The target is a DUF2384 domain-containing protein from Alginatibacterium sediminis, and the sequence used here may cover just one of its domains. The site is a helical surface where a hydrophobic patch lies among charged side chains.

Target sequence: MSTLPGAEQEQRKMVIAGFKAVNKIMFNWGCSKPQIQSILAIPEDVYSEFISNADSIALNSEQIERLSHILNIHRALRLKFYNQENVSGFMSLENHNPPFEGHKPLDFISGGSLADLSNVASWLDVNPSEYLA

The starting binder, an 84-residue miniprotein and the first lead: MLTREQIAEIFSVLDDREEILELVENIDALFDDPEEFRRDADELREILASAPDSPSSSSGELSPEARERLRDFKARFIEKLLSR

Every structure and every effect on binding described here is a computational prediction, with no measurement behind it.

## Trial 1: E5I and L30A

What happens when binder E5, which rests against target R75, becomes isoleucine, and L30, which touches target Q11 and M14, becomes alanine?

Computed binding holds about level, and neither mutation is kept. I5 still meets R75, while A30 has no consistent partner. Neither the charge at position 5 nor the bulk at position 30 appears essential.

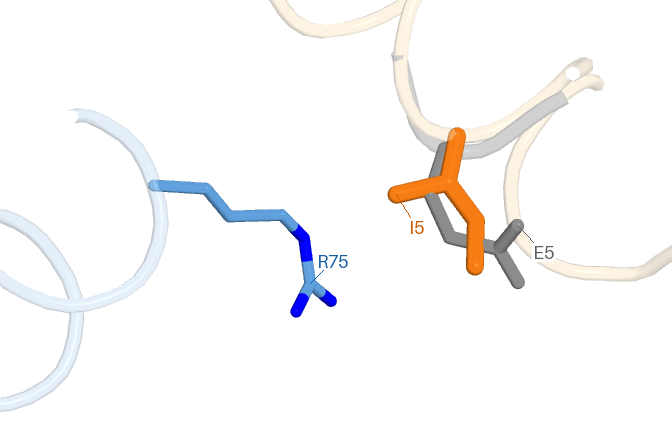
Binder mutation E5I beside target R75, with the old side chain in gray, the new one in orange and target residues in blue, as in all the close-ups. These views use one predicted model apiece and draw its polar contacts as dashes; the text goes by what most predictions agree on, which may be fewer bonds.

## Trial 2: E9D and L14F

Binder E9 lies against target L71, hydrogen-bonds to H74 and the backbone of R75, and forms a salt bridge with R78. Binder L14 touches target K20 and A21. How do E9D and L14F fare together?

The pair scores below the current lead and is dropped. D9 bridges to R75 but loses the other partners, F14 adds target K24, and binder E5, I10 and V13 shed contacts. Aspartate is probably too short for the glutamate's network, though L14F may share the blame.

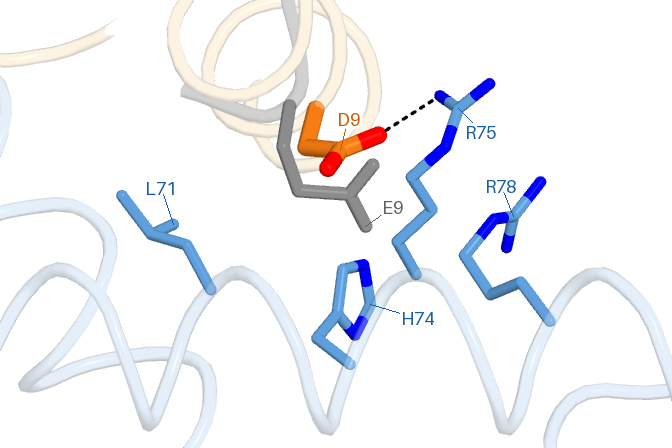
E9D with target L71, H74, R75 and R78.

## Trial 3: N26W

Binder N26 sits against target E10 and K13. What does a tryptophan do here?

The score hardly moves, so N26 stays. W26 extends to target M14 and A17, while target K20 trades its salt bridge with binder E19 for one with E22. Covering more surface does not by itself raise predicted binding.

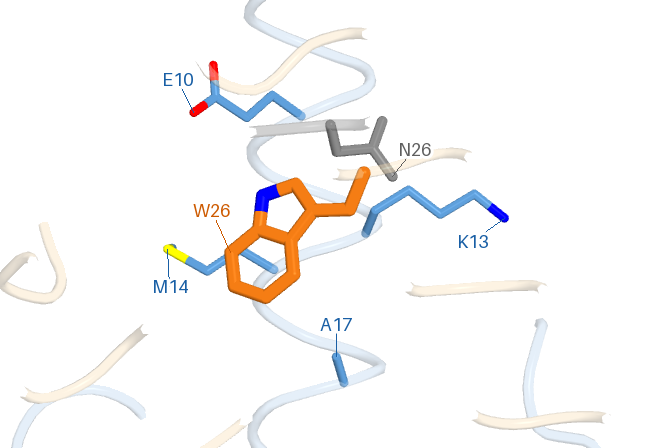
N26W with target E10, K13, M14 and A17.

## Trial 4: D15E

Binder D15, in a loop, forms a salt bridge with target K24. Does lengthening it to glutamate matter?

Computed binding is essentially unchanged, and the mutation is set aside. E15 only grazes K24, which suggests that this bridge contributes little, as is common for charge pairs exposed to water.

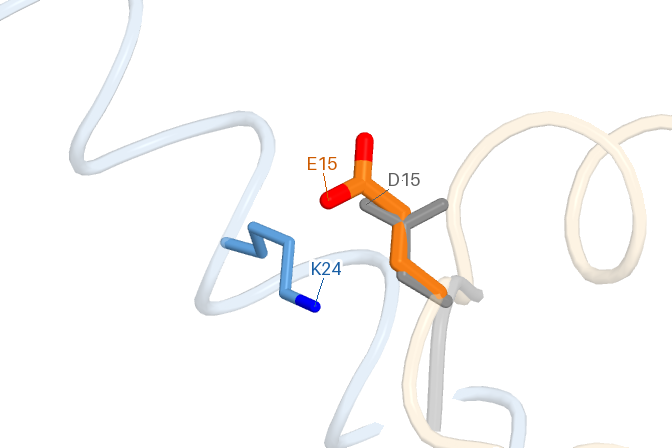
D15E beside target K24.

## Trial 5: Q6Y

Binder Q6 nestles against target S68 and L71 and hydrogen-bonds to N72. What follows from Q6Y?

Computed binding goes down, and Q6 stays. Y6 keeps S68 and L71 and reaches target G18, but the bond to N72 disappears, as does binder E19's bridge to target K20. The ring's extra contact probably fails to repay the lost polar pairing.

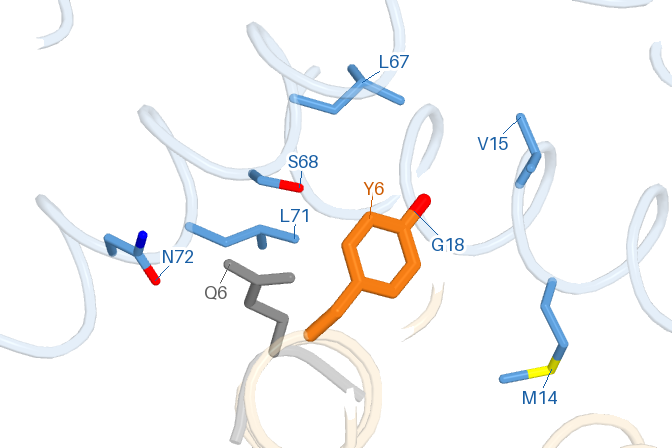
Q6Y among target residues including G18, S68, L71 and N72.

## Trial 6: E9R

What if binder E9, with its links to target L71, H74, R75 and R78, becomes arginine?

This variant scores far below the current lead and is discarded. The binder can no longer be placed reliably on the target. A positive charge beside R75 and R78 likely turns attraction into repulsion, and arginine cannot accept hydrogen bonds as glutamate does.

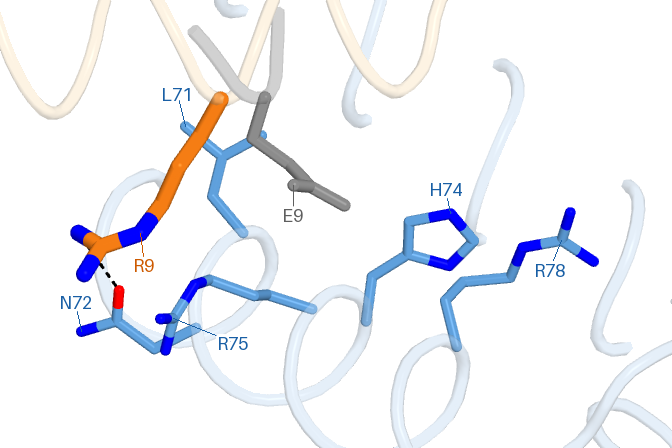
E9R with target L71, N72, H74, R75 and R78.

## Trial 7: E9A, D28Y and L30N

Binder E9 holds its network around target H74 and R78, D28 sits near the similarly charged target E10, and L30 touches target Q11 and M14. What comes of combining E9A, D28Y and L30N?

Computed binding falls sharply, leaving no dependable bound structure, and none of the mutations is kept. Their effects cannot be separated, but losing E9 is the likeliest cause, given the other results at that position.

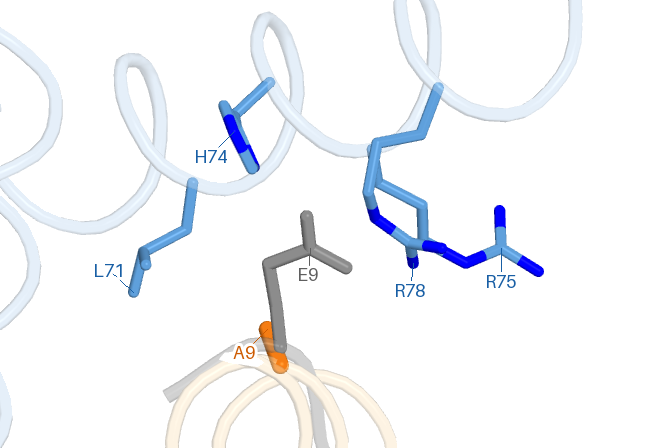
E9A, with the variant laid onto the earlier design's pose, beside target L71, H74, R75 and R78.

## Trial 8: L2A and I10G

Binder L2 brushes target M14, I64, S68 and L71, while I10 fits against target A17, G18, A21 and L71. How does the design respond to L2A with I10G?

It scores far below the current lead, which stands. Where the binder sits becomes uncertain. Both mutations strip hydrophobic bulk, and glycine also destabilizes helices, so I10G is a plausible culprit, though it is not tested alone.

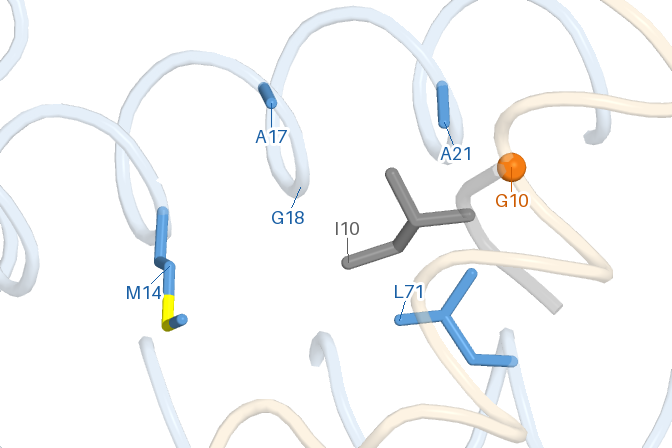
I10G with target M14, A17, G18, A21 and L71.

## Trial 9: L23F

Binder L23, on the second helix, leans on target M14. What does phenylalanine change?

Computed binding goes up, and the L23F design becomes the current lead. F23 has the same partner, and binder E19 loses its bridge to target K20, so the contacts alone do not explain the gain. An aromatic ring may simply fit better against the flexible methionine.

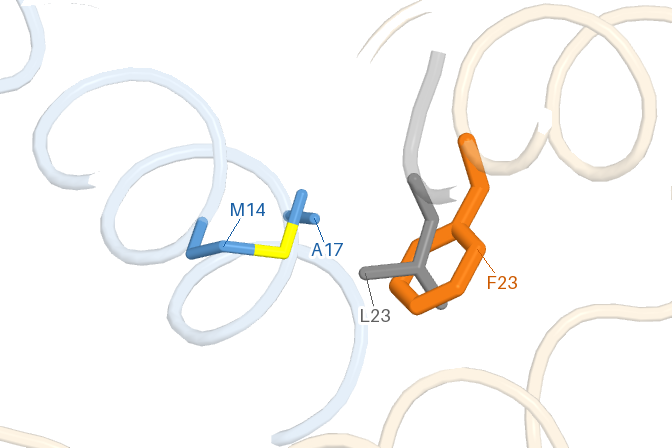
L23F with target M14 and A17.

## Trial 10: E22M and N26H

In the current lead, binder E22 skims target K20 and N26 touches target K13. Where do E22M and N26H take the design?

It scores about level with the current lead, so both are left out. M22 makes only glancing contact with K13, while H26 hydrogen-bonds to K13 and meets target E10. Water may compete for such a bond, limiting its worth.

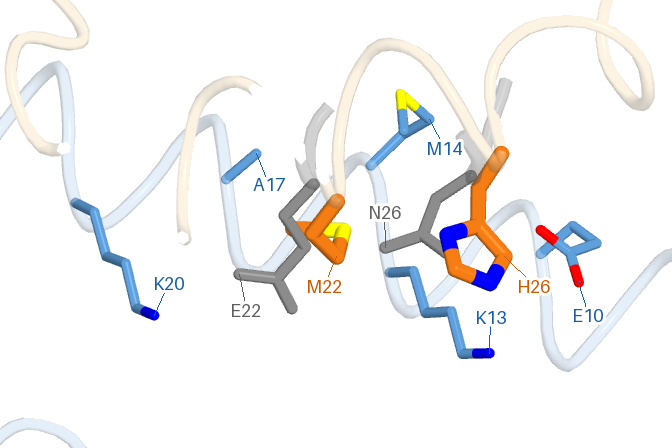
N26H and E22M with target E10, K13, M14, A17 and K20.

## Trial 11: L2F and E19D

Binder L2 lightly touches target M14, I64, S68 and L71, and E19 now forms a salt bridge with target K24. What is the effect of L2F with E19D?

The pair scores above the current lead, and both are carried forward. F2 settles against target M14, G18, I64, L67 and L71, and neighboring binder M1 gains target Q11, V15 and I64. D19 bridges to target K20. Filling the hydrophobic patch is an appealing explanation, but either mutation could be responsible.

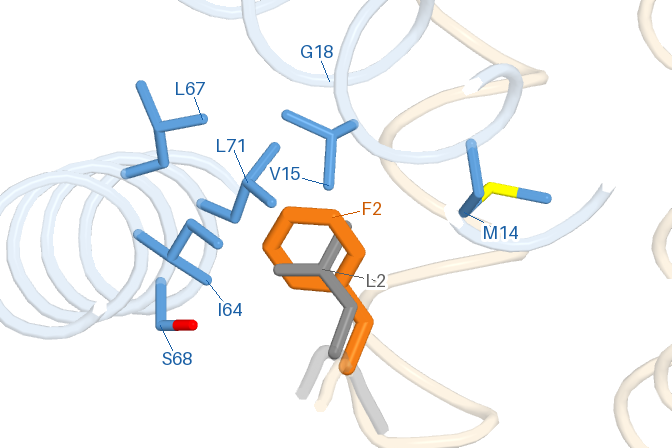
L2F among target residues including M14, G18, I64, L67 and L71.

## Trial 12: Q6N, E22R and N26S

Binder Q6 touches target S68 and L71 and bonds to N72. Binder E22 now forms a salt bridge with target K13, which N26 also touches. How do Q6N, E22R and N26S work out?

Computed binding goes up, and all three enter the current lead. N6 preserves glutamine's contacts, including the hydrogen bond. R22 gives up the bridge but lies along target K13 and I16, and S26 meets K13 and M14. Binder F2, V13 and L14 also gain contacts. The shorter side chains may let the helices seat more closely, though no single mutation can be credited.

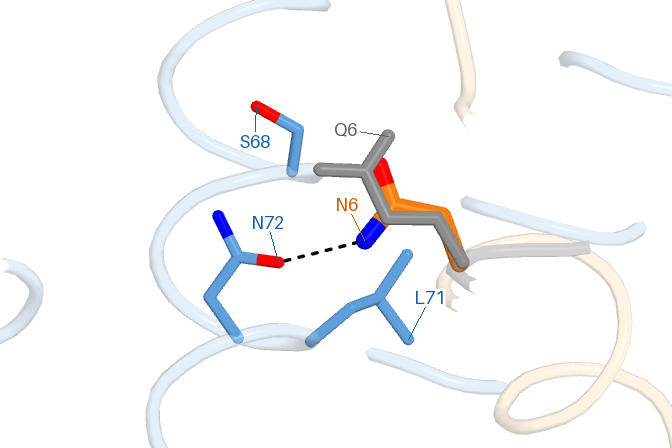
Q6N with target S68, L71 and N72.

## Trial 13: S12E and D28A

Binder S12 has no regular partner, and D28 lies near the negative charge of target E10. What do S12E and D28A do?

The score stays roughly where it was, and neither is adopted. E12 forms a salt bridge with target R78, and A28 removes the like-charge pairing. However, binder R22 moves near the positive target K20, and F2, L14 and R22 lose contacts, perhaps offsetting any benefit.

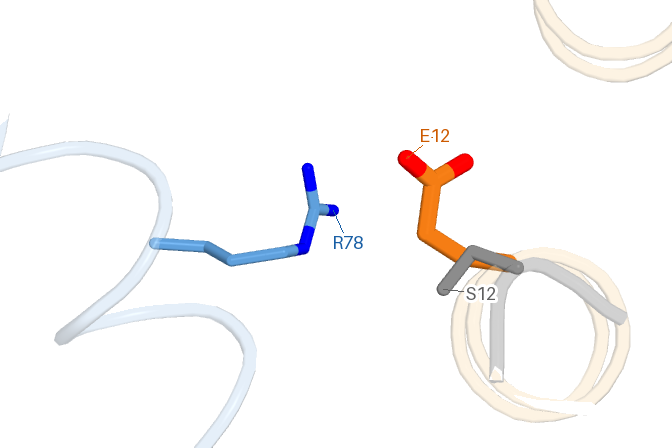
S12E beside target R78.

## Trial 14: A29S and S56N

Binder A29 just reaches target E10, and loop residue S56 makes no lasting contact with the target. Do A29S and S56N make a difference?

Computed binding remains about the same, and the current lead stays. S29 hydrogen-bonds to E10 through both side chain and backbone, while N56 remains unengaged. Bonds at this edge of the site seem to add little.

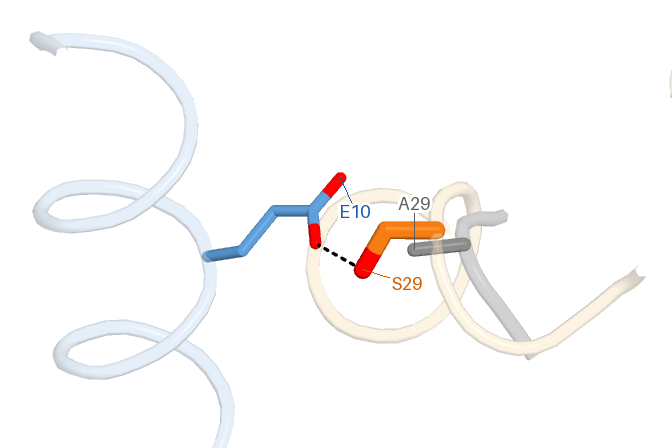
A29S beside target E10.

## Trial 15: A29S

What about A29S alone, replacing the binder alanine that grazes target E10?

It scores on a par with the current lead and is not kept. S29 again hydrogen-bonds to E10, so S56N was probably not masking a benefit.

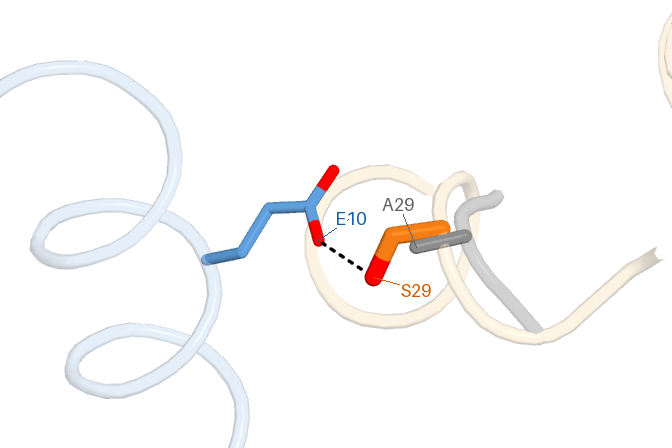
The single mutation A29S with target E10.

## Trial 16: F2Y, I10F and V13L

Binder F2 covers the patch around target I64 and L67, and I10 faces target A17, G18, A21 and L71. Binder V13 touches target A21, K24 and I25, with a backbone hydrogen bond to K24. What results from F2Y, I10F and V13L?

Computed binding goes down steeply, and all three are dropped. No trustworthy arrangement of the complex emerges. Each side chain grows, and tyrosine brings a hydroxyl to a nonpolar patch, so crowding or a buried polar group may be the cause.

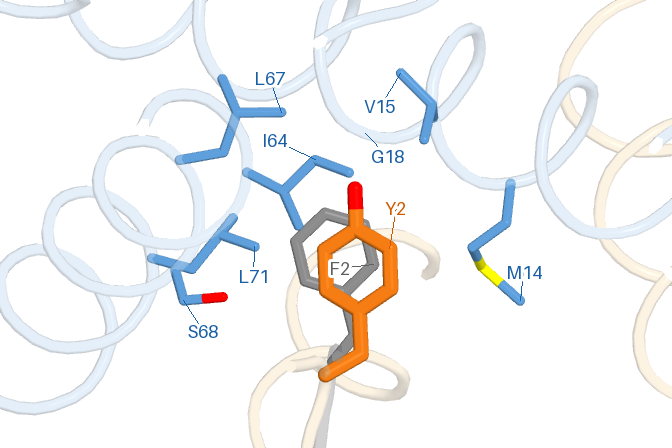
F2Y among target residues including M14, G18, I64, L67 and L71.

## Trial 17: S12E

How does S12E do alone, at a binder position with no stable contact?

Computed binding shows no real change, so S12 stays. E12 touches target R78, this time without a salt bridge. Binder E9 already pairs with that arginine, which may leave little for another acid to add.

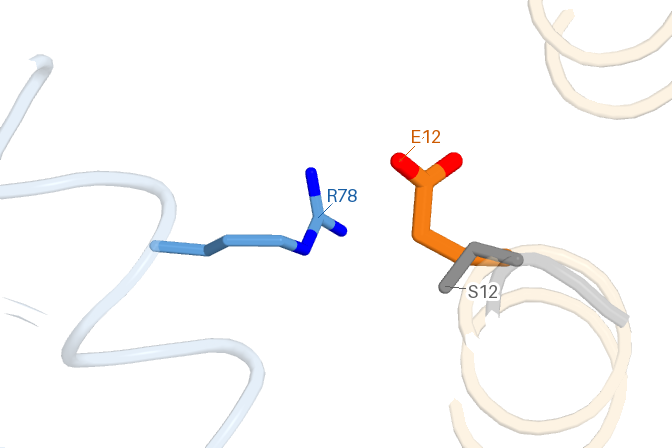
The single mutation S12E with target R78.

## What this target wants

The best design is the lead from trial 12, carrying L2F, Q6N, E19D, E22R, L23F and N26S. It scores far above the starting binder, and its interface is predicted with confidence.

Final sequence: MFTRENIAEIFSVLDDREDILRFVESIDALFDDPEEFRRDADELREILASAPDSPSSSSGELSPEARERLRDFKARFIEKLLSR

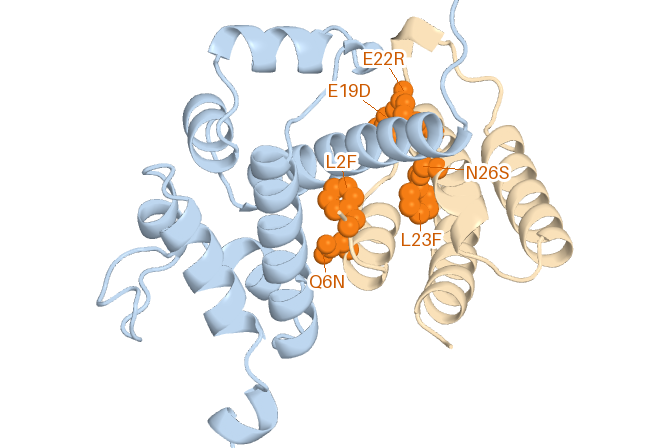
The whole final complex, with the target in pale blue, the binder in pale orange and side chains that differ from the start as orange spheres.

The predictions favor a fitted hydrophobic center. Binder F2 covers the patch around target I64, L67 and L71, while I10 and V13 lie over the surface around target G18 and A21. F23 meets target M14 and A17, and is the only gain traced to a single mutation. Variants that shrink positions 2 and 10 together, or enlarge 2, 10 and 13 together, score far lower.

Beside that center, the predictions favor glutamate at binder position 9, reaching target H74, R75 and R78. Every variant that replaces it scores lower, and reversing its charge is enough for a large drop. Position 6 suits an amide that can hydrogen-bond to target N72, and tyrosine is best avoided there.

D19, R22 and S26 belong to the best design, but their individual value is unresolved. Around the rim, extra bulk at position 26 and new polar contacts from positions 12, 26 and 29 bring no clear rise in computed binding.